# Substitutions in a minibinder against a Rap1a domain protein

The target is a Rap1a immunity protein domain-containing protein from Pseudoalteromonas.

Target sequence: MRVRVIFTLAWLSFHSEAYQPSRLMHFVDDCRSEQHSALRQGCQGYLFGFLDALKLNPPHGVDSQCLQAWNPDTLLAALGKAITQQPELGKQFYYEGINAFIDTQCGARPSS

Starting binder: QTVEELIAAASPENQAKLRRLLERLEEVARPRQRQLFAAAGMPNPPPERLERAIREHVGFMALALLQVWQ

Backbone model:
């Protein structure tokens, strides 16, 4: 049962944009949409799961304590700001863009 | 496809790893979902709703692992 849910959600994610996932800029816009509360709620659920998965098994060099500072709302707001400053981030597939952003914020390498 | 069919298709070593992974994901998802229900004013949600939310959360966690590590 749990794996059936996993595969259903994975299947929907792979086919939500026909042949490719949404770009991060569109993902952020959809997740922050005032017109579509069900889309916002689904996106919130996804991001809670995404963040919890990263906290449980952090990518190489990512500080798990830093990850605990994020929730879906603060992450989406920070992503929106980051895309404005670096539009190329918004052109990546959403999960790649989120991971890249988290690496810049919570990576092990000290930076400004 | 059922959970049993997917697990059975893997090697015995991978079957054990998959079951352990799912248990770990659920151990994270259950307290998270209780916290979210409580924040929404429902500290004692109906069991079916809680279990469904936990399964959904495990699904999102597993999807994220596939998206990031694969």
């Amino acid at each position: 049962m749990r794996v059936r849910v996993i595969f259903t959600l994975a299947w929907l994610s792979f086919h939500s944009e026909a042949y490719q996932p949404s770009r991060l800029m569109h993902f952020v816009d959809d997740c922050r949409s005032e017109q579509h509360s069900a889309l916002r709620q689904g996106c919130q659920g996804y991001l809670f799961g995404f963040l919890d998965a990263l906290k449980l098994n952090p990518p190489h060099g990512v500080d798990s304590q830093c990850l605990q500072a994020w929730n879906p709302d603060t992450l989406l707001a920070a992503l929106g700001k980051a895309i404005t400053q670096q539009p190329e981030l918004g052109k990546q597939f959403y999960y790649e863009g989120i991971n890249a952003f988290i690496d810049t914020q919570c990576g092990a390498r000290p930076s400004s | 496809q059922t959970v049993e069919e997917l697990i059975a298709a893997a090697s015995p070593e991978n079957q054990a790893k998959l079951r352990r992974l799912l248990e770990r994901l659920e151990e994270v998802a259950r307290p998270r979902q209780r916290q979210l229900f409580a924040a929404a004013g429902m500290p004692n949600p109906p069991p079916e709703r809680l279990e469904r939310a936990i399964r959904e959360h495990v699904g999102f966690m597993a999807l994220a692992l596939l998206q990031v590590w694969q």

All structures and binding changes here are computed predictions, not measurements.

## Round 1: Leu6→Phe/Gly59→Pro/Leu63→Met

Would this variant be predicted to bind less well than the starting design, our first incumbent?

Result: Yes, far less well, with no reliable placement on the target. Of these binder residues, only Leu63 originally reaches the target, grazing its Leu9 and Tyr46. Proline may disrupt the binder's third helix, though its effect is not isolated.

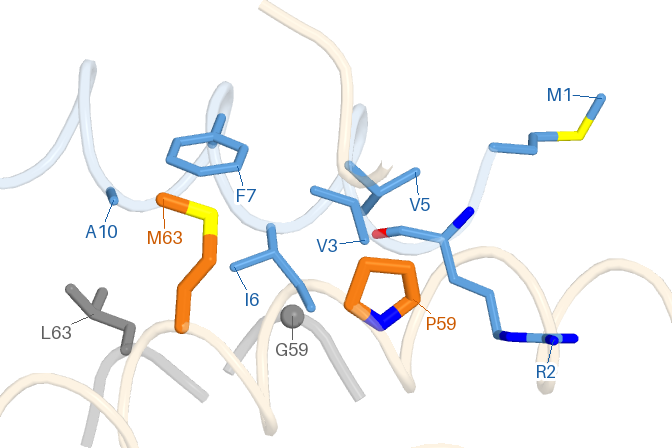
Leu63→Met/Gly59→Pro overlaid on the incumbent's pose, with old side chains gray, new ones orange, and target residues including Ile6 and Phe7 blue. Throughout, dashed lines are the polar contacts of just the one model drawn; the text counts only contacts that most of the models share.

## Round 2: Arg24→Ile/Glu56→Pro/His57→Phe

Is this variant a stronger or weaker predicted binder than the incumbent?

Result: Far weaker, and its position is uncertain. The binder's His57 normally rests on target Phe48 and hydrogen-bonds to target Asp52. Phenylalanine cannot make that bond, and the neighboring proline may distort the helix.

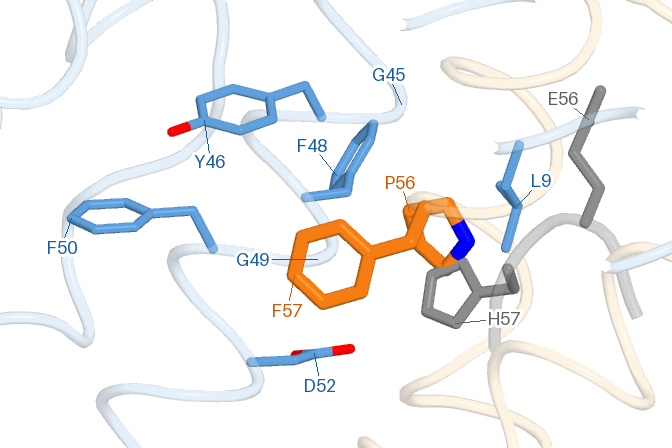
His57→Phe/Glu56→Pro with target Phe48, Gly49 and Asp52.

## Round 3: Asn14→Thr/Ala38→Glu/Gln67→Lys

Do these substitutions reduce predicted affinity?

Result: Yes, sharply, leaving no dependable complex. Only Gln67 has steady contacts to lose: it hydrogen-bonds to the target's Tyr46 and Tyr94 and lies against its Tyr95. A charged lysine may be a poor replacement for a neutral amide among these rings.

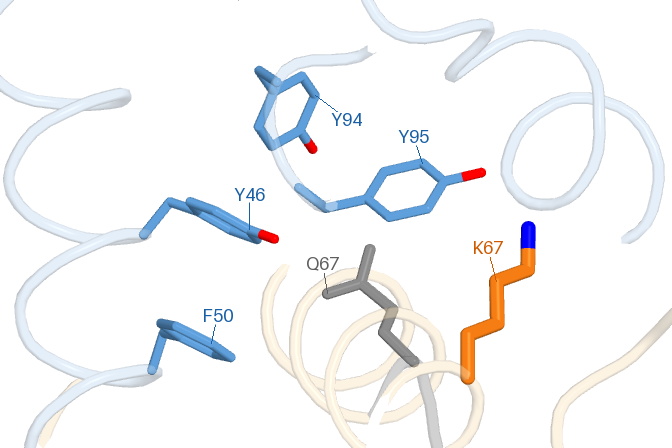
Gln67→Lys with target Tyr46, Tyr94 and Tyr95.

## Round 4: Phe60→Lys/Met61→Asn/Gln67→Asp

Would we expect this variant to bind less well than the incumbent?

Result: Yes, far less well, with no clear binding mode predicted. In the incumbent, Phe60 covers target Gly45 and Tyr46, while Met61 covers target Gly49, Asp52 and Ala53. Small residues leave room on a helix for large hydrophobic partners. Polar replacements probably give up that fit, and Gln67 is lost too.

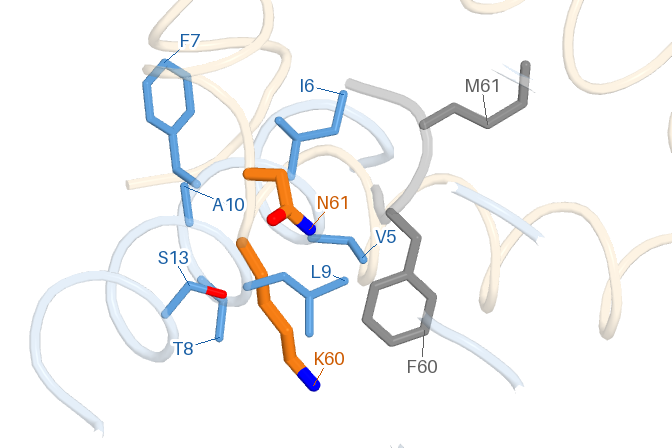
Phe60→Lys/Met61→Asn overlaid on the incumbent's pose, with target Ile6, Phe7 and Leu9.

## Round 5: Gln67→Phe

Is the modelled binding stronger or weaker with Gln67→Phe alone?

Result: Much weaker, and the binder cannot be placed reliably. A ring might seem at home among the target's tyrosines, but phenylalanine is bulkier than glutamine and cannot replace its hydrogen bonds. The site appears to prefer the amide.

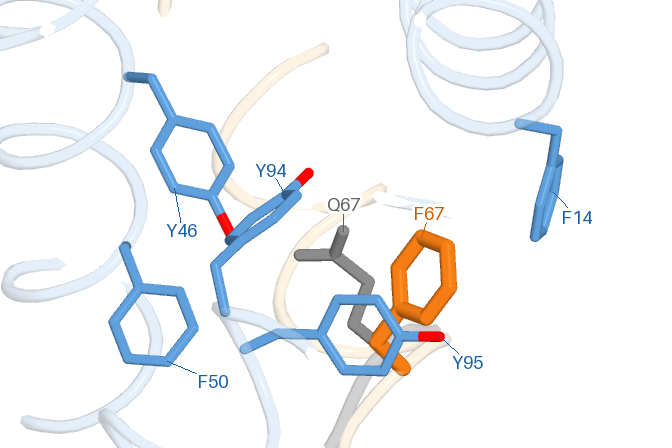
Gln67→Phe overlaid on the incumbent's pose, with target Tyr46, Tyr94 and Tyr95.

## Round 6: Gly59→Ser/Leu63→Tyr/Ala64→Trp

Does this trio lower the computed affinity?

Result: Yes, greatly, and no convincing complex emerges. The binder's small Ala64 sits against target Phe50, where tryptophan may not fit. Tyrosine at binder position 63 could add to the crowding.

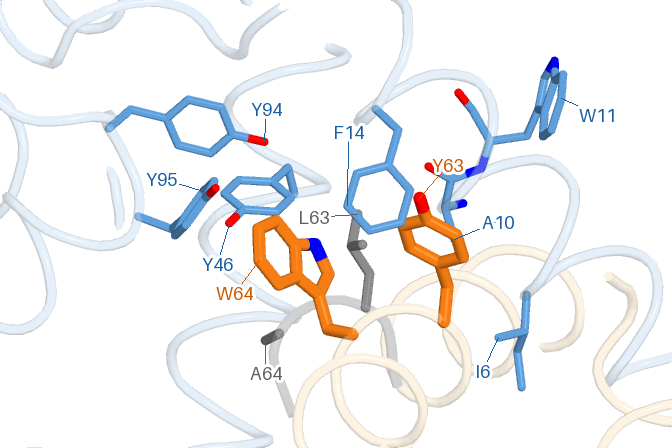
Leu63→Tyr/Ala64→Trp overlaid on the incumbent's pose, with target Trp11, Phe14 and Tyr46.

## Round 7: Leu6→Gln/Arg32→Ser/Gly59→Ser

Would this variant bind less well in the prediction?

Result: Yes, far less well, with its placement unresolved. Serine cannot keep the salt bridge from binder Arg32 to target Asp52. Binder Leu6 and Gly59 have no steady target contact, but changing them could affect the fold.

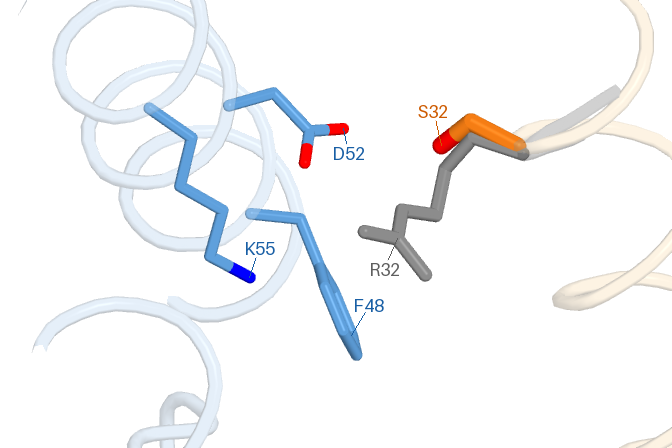
Arg32→Ser overlaid on the incumbent's pose, with target Phe48, Asp52 and Lys55.

## Round 8: Ala64→Leu

Does Ala64→Leu make a stronger or weaker predicted binder?

Result: A far weaker one, lacking a trustworthy pose. Both side chains are hydrophobic, so size is the likely problem. Alanine probably lets the third helix lie close against target Phe50.

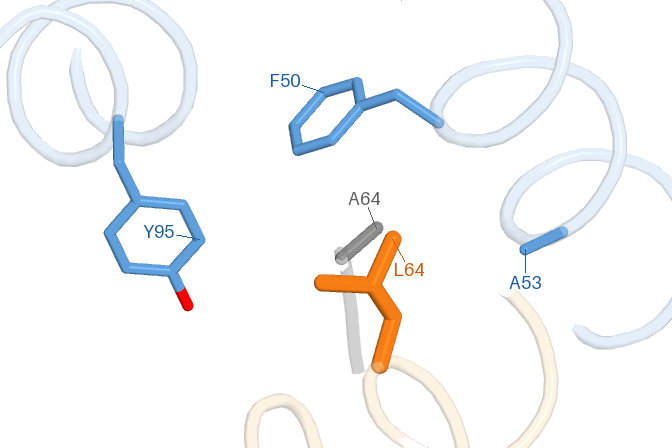
Ala64→Leu with target Phe50, Ala53 and Tyr95.

## Round 9: Gln1→Tyr/Val3→Met/Gln67→Lys

Do these substitutions reduce the expected affinity?

Result: Yes, severely, and the bound arrangement is uncertain. Binder Gln1 and Val3 have no steady target contacts here, so suspicion falls on losing Gln67's hydrogen bonds, in keeping with round 5.

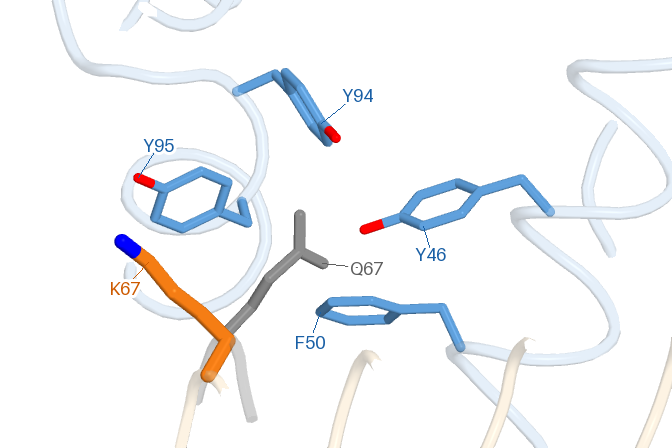
Gln67→Lys overlaid on the incumbent's pose, with target Tyr46, Phe50 and Tyr94.

## Round 10: Val3→Trp/Arg32→His/Trp69→Leu

Would this variant be predicted to bind less well than the incumbent?

Result: No, about as well, so the starting design stays. In a shifted pose, binder His32 meets target Phe48 and hydrogen-bonds to target Asp52, perhaps standing in for the salt bridge. Binder Leu69 gives up tryptophan's contacts with target Asn57, Pro58 and Pro59, suggesting they are dispensable or compensated. The new Trp3 finds no steady partner.

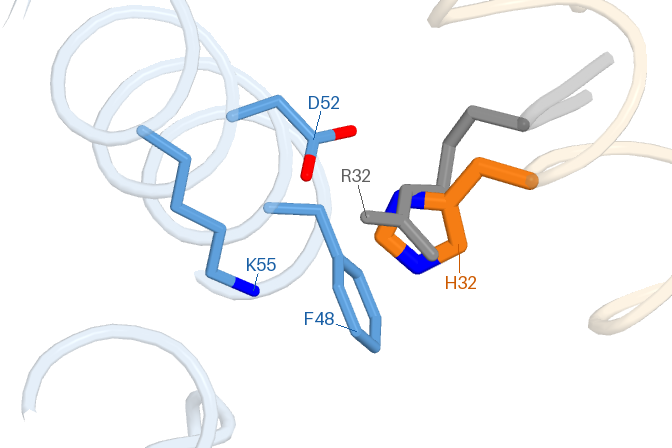
Arg32→His with target Phe48, Asp52 and Lys55.

## Round 11: Asn14→Val/Glu56→Lys/Val68→Arg

Is this variant modelled as a stronger or weaker binder?

Result: Far stronger, and it becomes the incumbent with all three substitutions. The pose shifts. Where binder Val68 touches target Phe50 and Leu54, arginine reaches target Pro59, hydrogen-bonds to target Asn99 and forms a salt bridge with target Asp103. Binder Arg24 also settles against target Leu56. Binder positions 14 and 56 make no steady contact, so Arg68 is the likeliest contributor, though not isolated here.

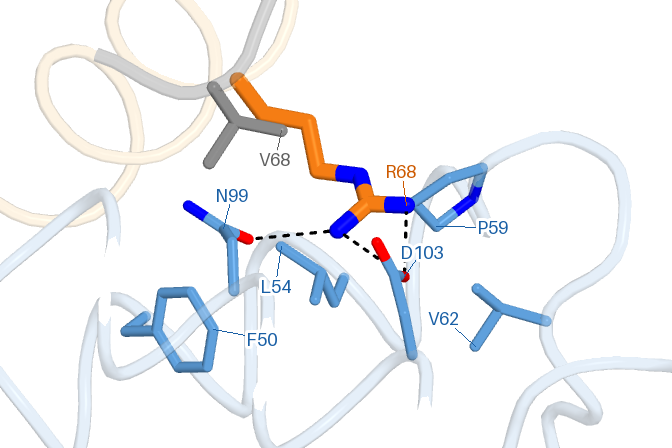
Val68→Arg with target Phe50, Pro59, Asn99 and Asp103.

## Round 12: Arg68→Glu

Does Arg68→Glu reduce the new incumbent's predicted affinity?

Result: Yes, greatly. The pose shifts, and glutamate still touches target Pro59 but loses the bonds to target Asn99 and Asp103. The aspartate probably repels it, which argues for a positive charge here.

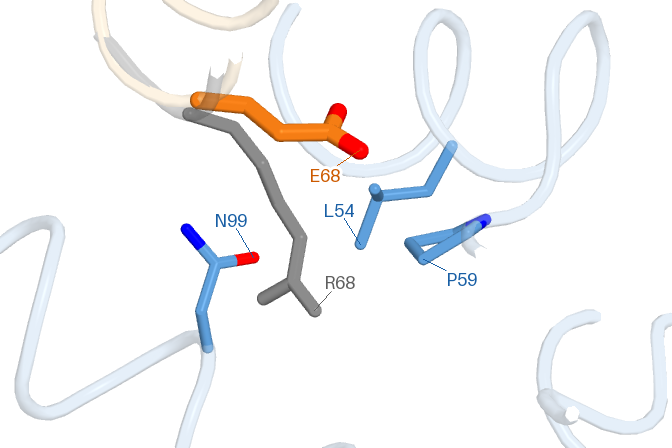
Arg68→Glu with target Leu54, Pro59 and Asn99.

## Round 13: Leu36→Gln

Would we expect Leu36→Gln to make the design bind less well?

Result: No, it is predicted to bind better and becomes the incumbent. Leucine rests on target Phe48, which glutamine only brushes. Elsewhere, binder Ile7, Leu18 and Arg19 gain contact with target Leu9, and binder Arg32 is no longer close to the like-charged target Lys55. The benefit seems indirect, since the local contact does not explain it.

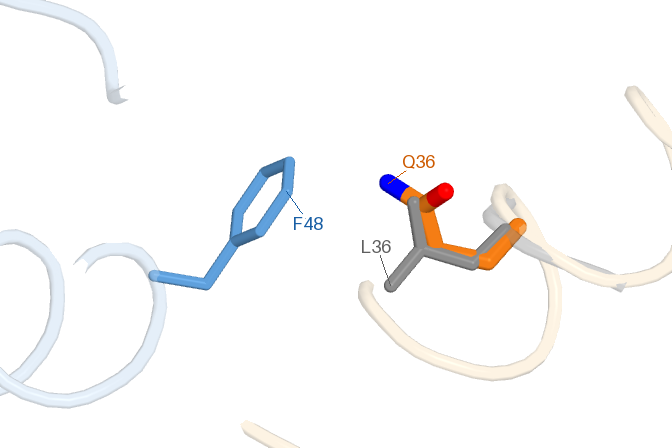
Leu36→Gln with target Phe48.

## Round 14: Gln1→Tyr

Is predicted binding stronger or weaker with Gln1→Tyr?

Result: Far weaker. Glutamine skims target Pro21 and Tyr95, whereas tyrosine lies against target His15 and hydrogen-bonds to its backbone. However, binder Leu18 and Arg19 lose target Leu9, and binder Leu22 loses target Thr8. That packing apparently matters more than the new bond.

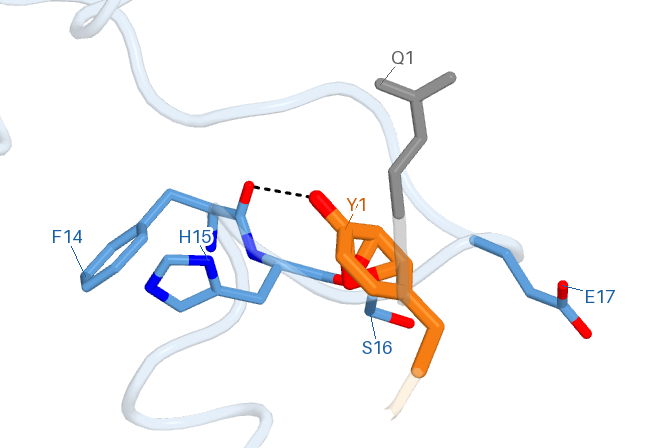
Gln1→Tyr with target Phe14, His15 and Ser16.

## Round 15: Pro12→Glu/Glu26→Gln/Lys56→Glu

Does this combination lower the computed affinity?

Result: Yes, sharply. Binder Glu26 and Lys56 lose their faint contacts with the oppositely charged target Arg4 and Glu17, respectively. The pose shifts, and the binder's first helix loses contacts with target Leu9, Leu12 and Ser13. Poorer charge matching may contribute, but no single substitution can be blamed.

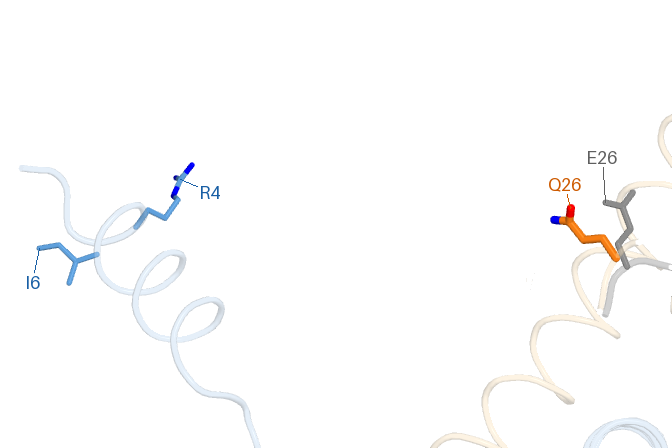
Glu26→Gln with target Arg4 and Ile6.

## Round 16: Arg24→Leu/Leu25→His/Phe60→Leu

Would this variant be predicted to bind less well than the incumbent?

Result: Yes, far less well, without a reliable placement. In the incumbent, Arg24 leans on target Leu56 and Leu25 grazes it, while Phe60 spans target Glu17, Gly42, Gly45 and Tyr46. Leucine may not cover that surface as a flat ring does, though the other substitutions could also matter.

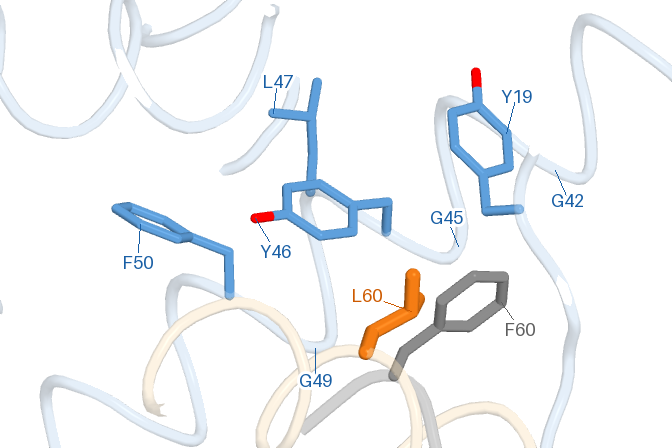
Phe60→Leu overlaid on the incumbent's pose, with target Gly42, Gly45 and Tyr46.

## What this target wants

The best design comes from round 13. It carries Asn14→Val/Leu36→Gln/Glu56→Lys/Val68→Arg and is predicted to bind far better than the start, with a confidently modelled interface.

Final binder: QTVEELIAAASPEVQAKLRRLLERLEEVARPRQRQQFAAAGMPNPPPERLERAIRKHVGFMALALLQRWQ

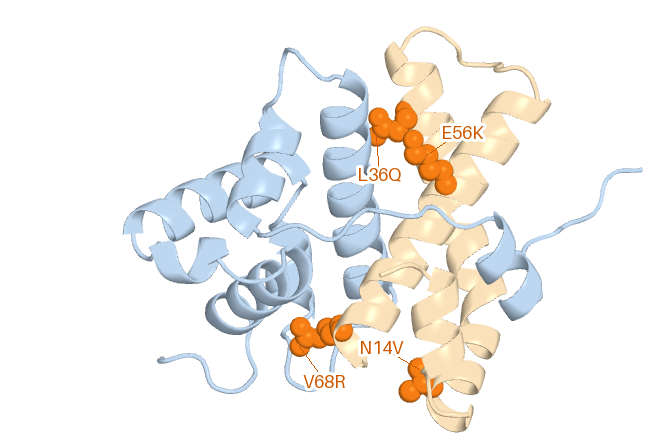
The final complex, with the target pale blue, the binder pale orange and side chains that differ from the start as orange spheres.

The predictions favor a closely fitting third helix on the binder. It places hydrophobic Phe60 and Met61 over the target's helical glycines, small Ala64 against target Phe50, and the Gln67 amide by target Tyr46 and Tyr94. A long, positive Arg68 extends the interface to target Asn99 and Asp103.

They also favor polar partners for target Asp52, supplied by binder His57 and Arg32, with histidine tolerated at 32 in one combination. Glutamine does better than leucine at binder position 36, and packing of the first two helices around target Leu9 accompanies better predicted binding.

On the binder, the clearest things to avoid are leucine at 64, phenylalanine at 67, glutamate at 68 and tyrosine at 1. Prolines in the third helix and polar replacements at 60 and 61 also look unfavorable, although they appear only alongside other substitutions.